# Mutating a minibinder against a protein tyrosine phosphatase

The target was a protein tyrosine phosphatase.

Target sequence: MTTPPPPPSQPSPSSPSSSPPPLPPPPPPPRSLPAQSLPQPLRTRGMSQLTSSLYIGNAVAANNRYLLATNHITTVINISVETINTFIENIQYVKVPVSDSPSARIGDFFDAVADYIHGVELRQGRTLVHCHAGISRSSTVCMAFLMKYHSLSLLDAHTWTRACRPVIRPNNGFWEQLILYEFKLFARNTVRMIDSPLGRIPDVYQKEYQLMLSL

Starting binder sequence: MRLSEEQREILRVIVLEFLEFAEEEAAETGDDSDYESSNELFIEMLEALENGEGISDEELEEAAEIFDSSKSPHRILRRLFRAFFRRIRR

Structure prediction before any mutation:
């Protein structure tokens, strides 16, 4: 009997480096009913709603007991090294220690964090994903989740996330990792990196940069 | 002050580039204290731009001081903000 052929190449977080750190087990389902009848999600300075069960925000929002309670947050995922959570009773906390550096390997956590968010949703919980400012690290991870579990292209995940939280801007190294992740999931890309006087940027920003540089 | 759609988009990009620089520097040093007030201003400006609101002359002058400071991220970005500021102040 011949050895089986190698499985098809699947993009994997283990190929480039060691496996991502383990995440704690998901919390039990919340006992309260979700408040799905509320009107549109209102923007607060530090927190934005991306889906019925997913929120993105900054460290200030993540430490705001009132915002967490009124949005029925049951899980907080902290995508940072430097920010500290004030732990609130009955909320599950997960820390993913990633700096906001283009060289930080945030892509190693895409599958694990996306699966965690999905698991919380299946148990009828709600997740806040945050970093320090809610601009780069949290948006990157949330866009990866939207690609994996909502089947959005990278372009559509960015368009959706920016419409919900206009301040988001993944750093350019995170864009490179998101592009690789899109190819892993869908075997195609909707975003590419291009050259600019301020460095390589994703082409989704090309028009904006051209306007700025026309000054 | 009311900005045209083109002016809003230019200001948005300039401000987001500053915020990305500040976030990267805070991540490298482990301390964001140098940028807390500038980040607060710029996030408020981004929210106002998204909501179709004007930007006050005081906010624009405060932004200009931040971009002229020794902590400005890039000469190109400083020059671009100066050119933008000059253009809207006619």
């Amino acid at each position: 009997m011949t050895t089986p052929p190698p499985p098809p190449s699947q993009p994997s977080p283990s190929s480039p480096s060691s496996s991502p750190p383990p995440l704690p087990p998901p919390p039990p389902p919340p006992r309260s009913l979700p408040a799905q009848s509320l009107p549109q999600p209102l923007r607060t300075r530090g927190m934005s709603q991306l889906t019925s069960s997913l929120y993105i925000g900054n460290a200030v929002a993540a430490n705001n007991r009132y915002l967490l309670a009124t949005n029925h947050i049951t899980t907080v995922i902290n995508i940072s090294v430097e920010t500290i959570n004030t732990f609130i009773e009955n909320i599950q906390y997960v820390k993913v220690p990633v700096s906001d550096s283009p060289s930080a390997r945030i892509g190693d956590f895409f599958d694990a964090v996306a699966d965690y968010i999905h698991g919380v949703e299946l148990r009828q919980g709600r997740t806040l994903v945050h970093c320090h400012a809610g601009i780069s690290r949290s948006s990157t991870v949330c866009m990866a989740f939207l690609m994996k579990y909502h089947s959005l292209s990278l372009l559509d995940a960015h368009t959706w996330t920016r419409a919900c939280r206009p301040v988001i801007r993944p750093n350019n190294g995170f864009w490179e990792q998101l592009i690789l992740y899109e190819f892993k999931l869908f075997a195609r890309n909707t975003v590419r990196m291009i050259d600019s006087p301020l460095g390589r940027i994703p082409d989704v920003y090309q028009k904006e940069y051209q306007l700025m540089l026309s000054l | 002050m009311r900005l045209s759609e083109e002016q809003r988009e230019i200001l948005r990009v300039i401000v987001l580039e500053f915020l990305e620089f500040a976030e990267e520097e805070a991540a490298e040093t482990g301390d964001d204290s140098d940028y807390e007030s500038s980040n607060e201003l710029f996030i408020e400006m981004l929210e106002a731009l998204e909501n179709g609101e004007g930007i006050s002359d005081e906010e624009l002058e405060e932004a200009a001081e931040i971009f002229d400071s020794s902590k400005s991220p890039h000469r190109i970005l400083r020059r671009l903000f100066r050119a933008f500021f000059r253009r809207i102040r006619r």

All structures and outcomes here are model-based predictions, and none has been tested in an experiment.

## 1. Glu50Arg

Glu50Arg, in the binder's second helix, was expected to give a much weaker binder than the starting design. Glu50 had formed a salt bridge with target Arg43 and rested against target Pro166. The mutant could not be placed on the target with confidence, so its contacts were unknown. Charge repulsion was a plausible cause, since the mutation put a positive side chain where a negative one had paired with an arginine. The starting design was kept.

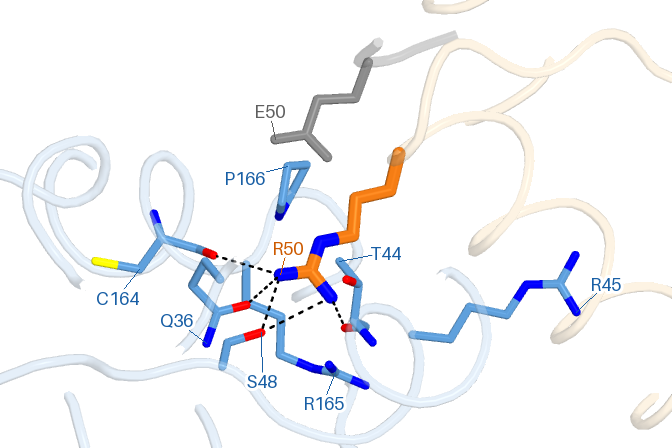
Glu50Arg near target Arg45, Ser48, Arg165 and Pro166, with the old side chain in gray, the new one in orange and target residues in blue. Throughout, dashed lines are the polar contacts of just the one model drawn; the text goes by what most predictions agree on, which may be fewer bonds.

## 2. Glu17Asp/Glu40Asp

With Glu17Asp/Glu40Asp, the design was expected to be a weaker binder, and neither mutation was kept. Glu17, in the first helix, had made a salt bridge to target Arg169, hydrogen-bonded to Tyr209 and lain against Leu198. Glu40, in the second helix, had no consistent partner on the target.

Aspartate has the same charge but is one methylene shorter, so Asp17 may have failed to reach those partners. That remained a guess, because the mutant had no reliable docked structure and the two mutations were never separated.

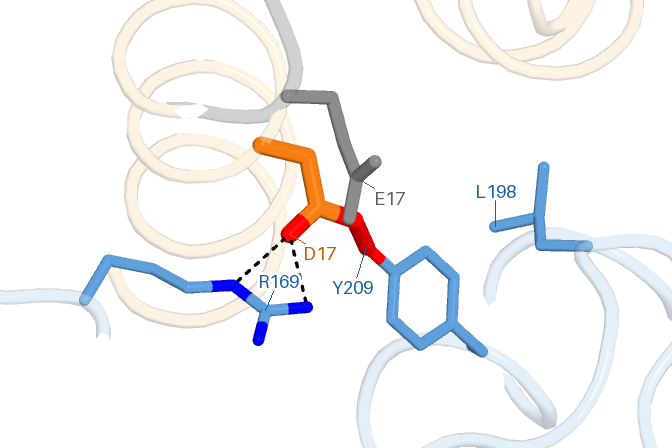
Glu17Asp with target Arg169, Leu198 and Tyr209.

## 3. Ala83Gly/Arg87Leu

The Ala83Gly/Arg87Leu mutant, altered in the fourth helix, was expected to be a weaker binder than the starting design. Arg87 had leaned on target Leu215 and Ala83 had grazed it, whereas neither replacement held a lasting contact. Elsewhere, binder Leu16 reached target Ile135 and binder Glu47 paired with target Arg165, evidently without making up the difference.

Leaving Leu215 less covered could have been the cost, as could glycine's tendency to destabilize helices. Both mutations were dropped.

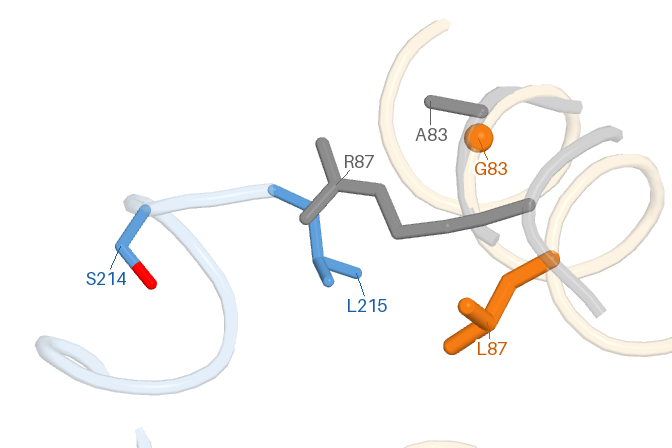
Ala83Gly/Arg87Leu beside target Ser214 and Leu215.

## 4. Leu77Val

A weaker binder was expected from Leu77Val, also in the fourth helix, so the starting design stayed. Leu77 had only brushed target Met212, and the mutant's position on the target was uncertain. So marginal a contact hardly explained the result. Valine is shorter and less comfortable in helices, and it may have disturbed the binder's own packing.

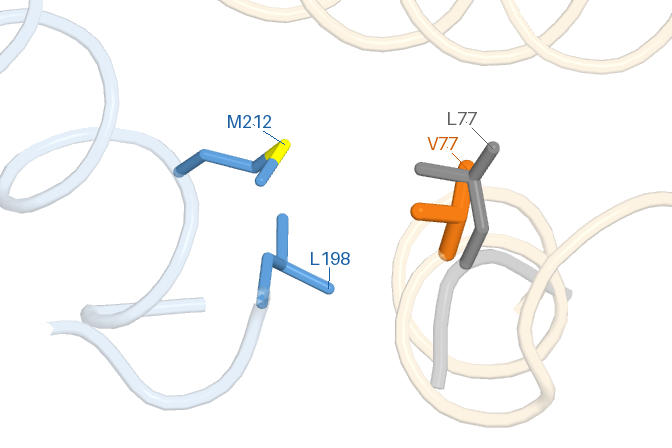
Leu77Val with target Leu198 and Met212.

## 5. Ile43Tyr/Phe85Ile

Ile43Tyr/Phe85Ile was expected to make a stronger binder, and it became the best design so far. Ile43, in the second helix, had made no regular contact with the target, but the larger tyrosine reached target His132 and Ala133. Position 85, in the fourth helix, stayed out of the interface with either residue. Binder Leu16 also gained a contact with target Ile135, and binder His74 with target Leu198.

An aromatic ring covering additional target surface was the natural explanation, although an indirect contribution from Phe85Ile could not be excluded.

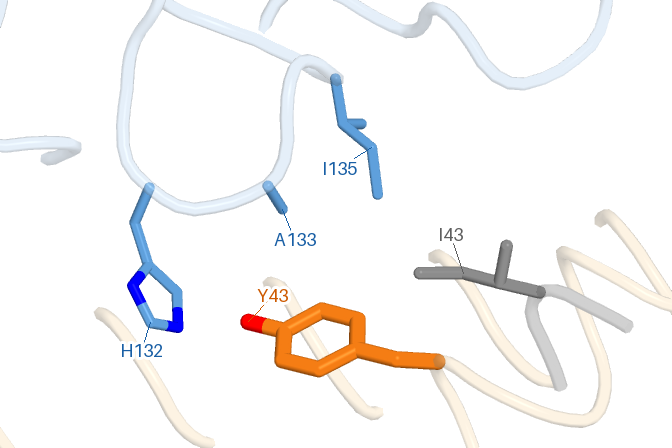
Ile43Tyr with target His132, Ala133 and Ile135.

## 6. Glu20Arg

Adding Glu20Arg in the first helix was expected to yield a stronger binder, and the mutation was carried forward. In the preceding design, Glu20 had sat against target Asn171. The arginine instead lay close to target Arg169, a pairing of like charges that would normally be unfavorable.

The local contacts therefore did not explain the gain. It may have come from small adjustments elsewhere, as binder Tyr43 now touched target Arg45 and binder Leu77 met target Leu198.

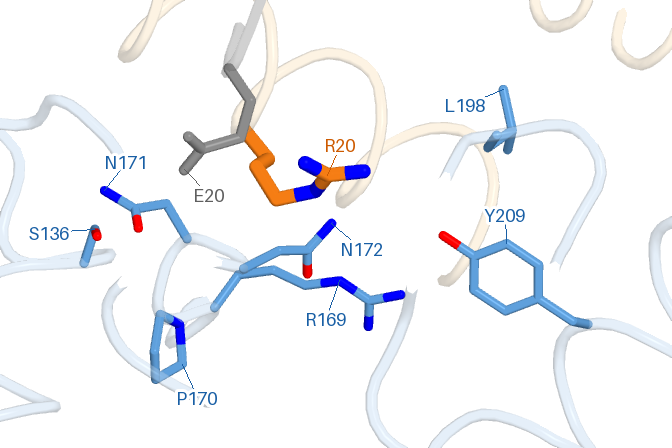
Glu20Arg among target Arg169, Asn171, Asn172 and Leu198.

## 7. Leu46Asp

The Leu46Asp mutant was expected to be a much weaker binder than the best design so far, and it was discarded. Leucine and aspartate at this second-helix position both touched target Val167. However, the binder's Leu16, His74 and Ile76 lost their respective contacts with target Arg169, Leu198 and Pro197, while binder Tyr35 picked up target His132.

A carboxylate pressed against valine gives up water without gaining a polar partner. That penalty probably unsettled the wider interface, even though the local contact survived.

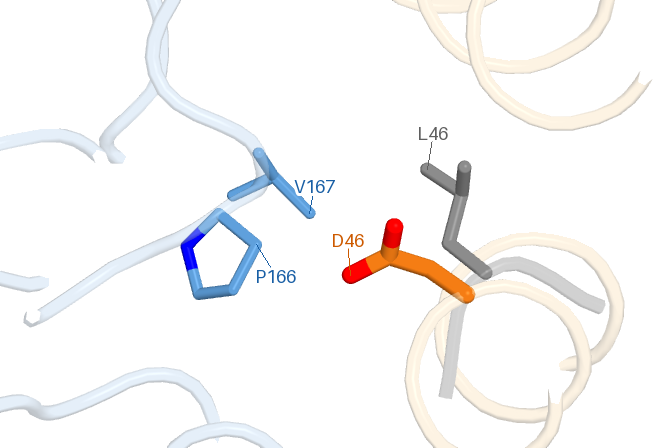
Leu46Asp next to target Pro166 and Val167.

## 8. Glu9Ile/Glu23Lys

Two first-helix mutations, Glu9Ile/Glu23Lys, together gave what was expected to be a stronger binder, and both were kept. Glu9 had touched target Leu211 while sitting near the negative Glu208. Isoleucine preserved the Leu211 contact without the charge. Glu23 had been close to target Glu82 and Asp100, and lysine replaced that repulsion with a salt bridge to Asp100.

The binder also shifted on the target. Its Val13 gained a contact with target Tyr209, its Glu17 with Leu198 and its Glu50 a salt bridge with Arg165, while its Tyr43 left Arg45. Relief of charge repulsion was a sensible reading, but neither mutation could be credited alone.

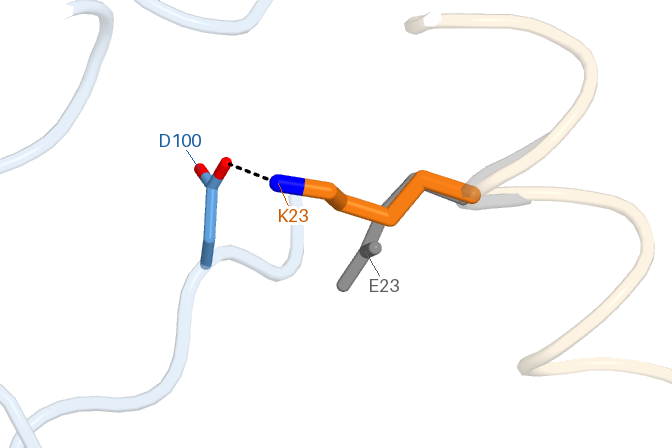
Glu23Lys and target Asp100, with the old binder superimposed on the new pose.

## 9. Glu50Met

Glu50Met was expected to produce a stronger binder and became the best design so far. By this point, Glu50 had a hydrogen bond to target Ser48 and a salt bridge to Arg165, and lay along Arg165, Pro166 and Val167. Methionine gave up those polar interactions but still covered the same stretch, and a backbone hydrogen bond formed with target Arg43. Binder Arg12 traded its hydrogen bond to the target's Pro166 backbone for a salt bridge with Glu208, and binder Lys23 sat less snugly against target Asp100.

Despite the surrounding arginines, the site seemed to prefer an uncharged side chain, perhaps because proline and valine offered a nonpolar surface.

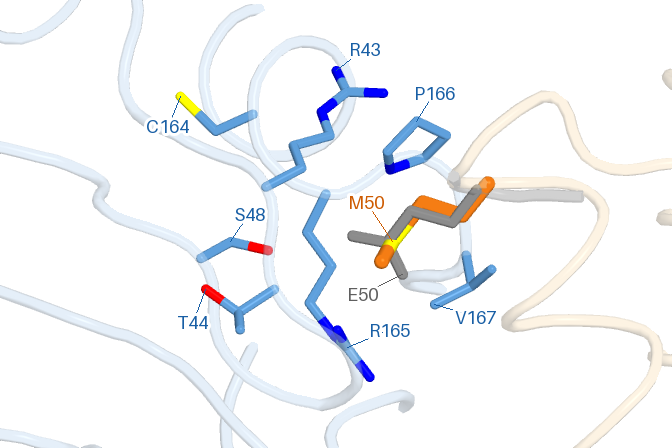
Glu50Met with target Arg43, Ser48, Arg165, Pro166 and Val167.

## 10. Asp32Lys/Met50Ala

Asp32Lys/Met50Ala was expected to be about as strong a binder as the best design so far, and it was not adopted. Position 32, in a binder loop, had no persistent target contact with either charge. Ala50 retained only Pro166 from methionine's partners. Binder Ile9 gained target Glu208, binder Tyr43 lost target His132, and binder Glu47 lost its hydrogen bond to the target's Gly46 backbone. Binder Arg20 also moved away from target Arg169.

Unless the lysine compensated, methionine's extra reach mattered little, suggesting that its advantage had come from removing the glutamate.

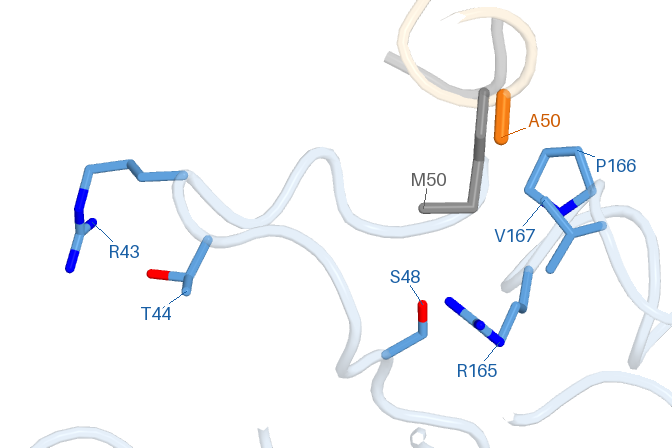
Met50Ala with target Arg43, Arg165, Pro166 and Val167.

## 11. Ile14Leu/Met50Ala

Neither a stronger nor a weaker binder was expected from Ile14Leu/Met50Ala, so Ile14 and Met50 stayed. Leu14, in the first helix, met target Met212 just as isoleucine had. Ala50 again touched only target Pro166, while binder Ile9 gained target Glu208 and binder Tyr43 lost target His132. Seeing the same outcome with a different accompanying mutation supported the idea that position 50 could be small as long as it was uncharged.

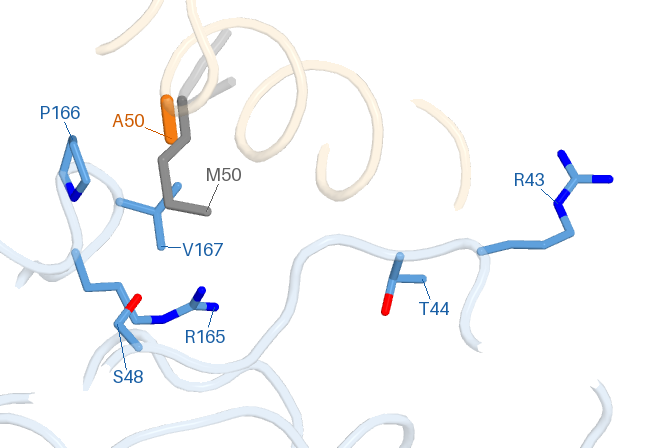
Met50Ala shown against target Arg165, Pro166 and Val167.

## 12. Ile10Leu

Ile10Leu, in the first helix, was expected to leave the binder about equally strong and was not kept. Both side chains nestled among target Leu211, Met212 and Leu215. Added contacts from binder Lys23 to target Asp100 and from binder Ile76 to target Leu213 brought no clear benefit. This hydrophobic patch apparently accepted either branching pattern.

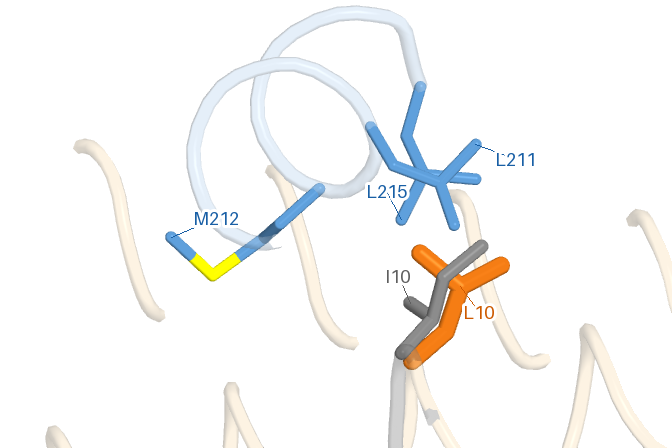
Ile10Leu with target Leu211, Met212 and Leu215.

## 13. Arg20Ser

The Arg20Ser mutant was expected to be a comparable binder, and the best design so far was unchanged. In that design, Arg20 hydrogen-bonded to the backbone of target Leu198 but remained near the positive Arg169. Serine made no stable target contact.

Losing an attraction and a repulsion together may have balanced out. It also suggested that the earlier gain at this position owed more to removing glutamate than to installing arginine.

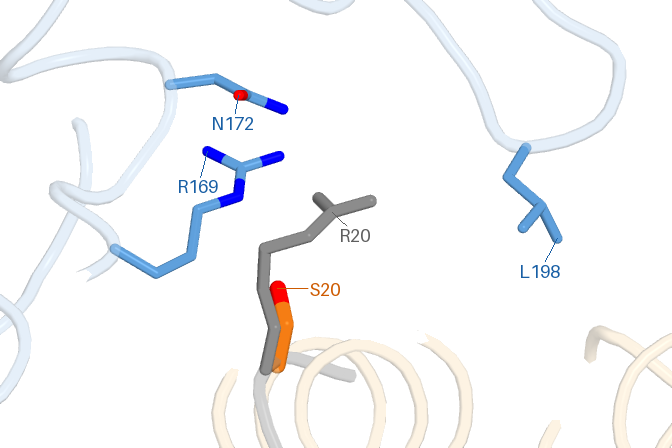
Arg20Ser near target Arg169, Asn172 and Leu198.

## 14. Ile10Leu/Arg12Phe

Combining Ile10Leu/Arg12Phe was expected to give a much weaker binder, and the pair was rejected. Leu10 kept the usual contacts with target Leu211, Met212 and Leu215. Arg12, also in the first helix, had formed a salt bridge with target Glu208 despite lying near Arg162, whereas phenylalanine touched Val167 instead. Binder Leu16 lost target Ile135, binder Tyr43 lost target His132, and binder Arg20 drew away from target Arg169.

Because Ile10Leu alone had made little difference, Arg12Phe was the likely cause. A bulky ring appeared to be a poor substitute for the charge pair.

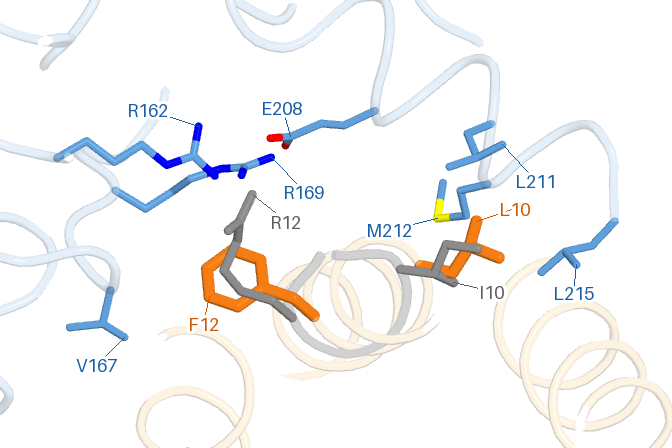
Ile10Leu/Arg12Phe with target Arg162, Val167, Glu208, Leu211, Met212 and Leu215.

## 15. Leu46Met

With Leu46Met, the design was expected to be a binder of similar strength, so leucine stayed. Methionine rested on target Val167 as leucine had. Set beside the aspartate result, this suggested that the position needed a hydrophobic side chain but was flexible about its shape.

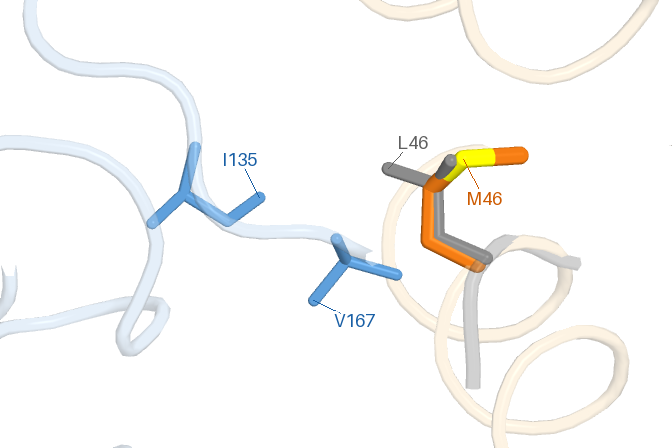
Leu46Met with target Ile135 and Val167.

## 16. Glu44Met

Glu44Met, in the second helix, was expected to make the binder neither stronger nor weaker, and it was not carried forward. Glu44 had paired with target Arg45, while methionine found no regular partner. Binder Glu53 also lost its salt bridge to Arg45, and binder Glu47 its hydrogen bond to the target's Gly46 backbone. These polar contacts with a target loop seemed dispensable, possibly because water competes well for such groups.

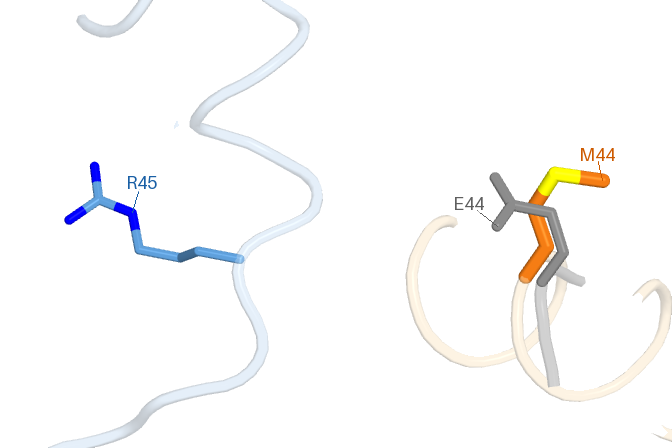
Glu44Met beside target Arg45.

## The final design and what the target favors

The best design overall was mutant 9, carrying Glu9Ile/Glu20Arg/Glu23Lys/Ile43Tyr/Glu50Met/Phe85Ile. It was expected to be a much stronger binder than the starting design, and its interface was predicted with confidence.

Final sequence: MRLSEEQRIILRVIVLEFLRFAKEEAAETGDDSDYESSNELFYEMLEALMNGEGISDEELEEAAEIFDSSKSPHRILRRLFRAFIRRIRR

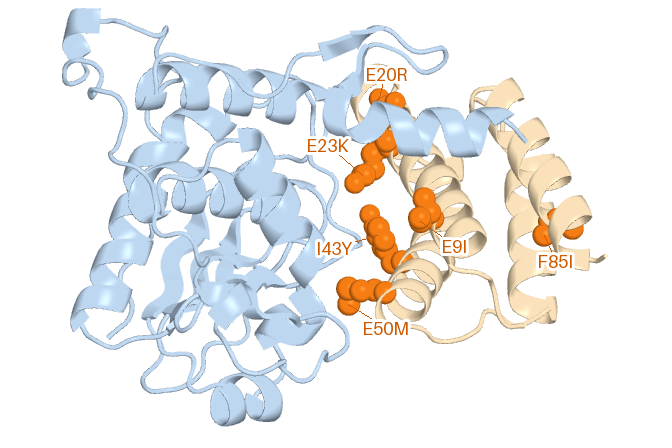
The final complex, with the target in pale blue, the binder in pale orange and the side chains that differ from the start as orange spheres.

The predictions favored hydrophobic cover for the target's Leu211–Leu215 stretch, supplied by binder Ile9, Ile10, Val13, Ile14 and Leu80, with leucine also tolerated at 10 and 14. Binder Phe21, His74 and Leu77 surrounded target Leu198. On the second helix, the preference was for leucine or methionine at 46 against target Val167, an uncharged residue at 50 against Pro166, and probably tyrosine at 43 against His132, Ala133 and Ile135.

The favored charges were binder Arg12 opposite target Glu208 and, on evidence from double mutants, a full-length Glu17 reaching Arg169 and Tyr209 and Lys23 opposite Asp100. Position 20 accepted arginine or serine, and the salt bridges to target Arg45 appeared optional.

The predictions argued most strongly against aspartate at binder position 46, arginine at 50 and phenylalanine at 12. They also disfavored glutamate at 20 and 50, the glutamates at 9 and 23 taken together, and trimming the fourth helix's side chains with Leu77Val or Ala83Gly/Arg87Leu.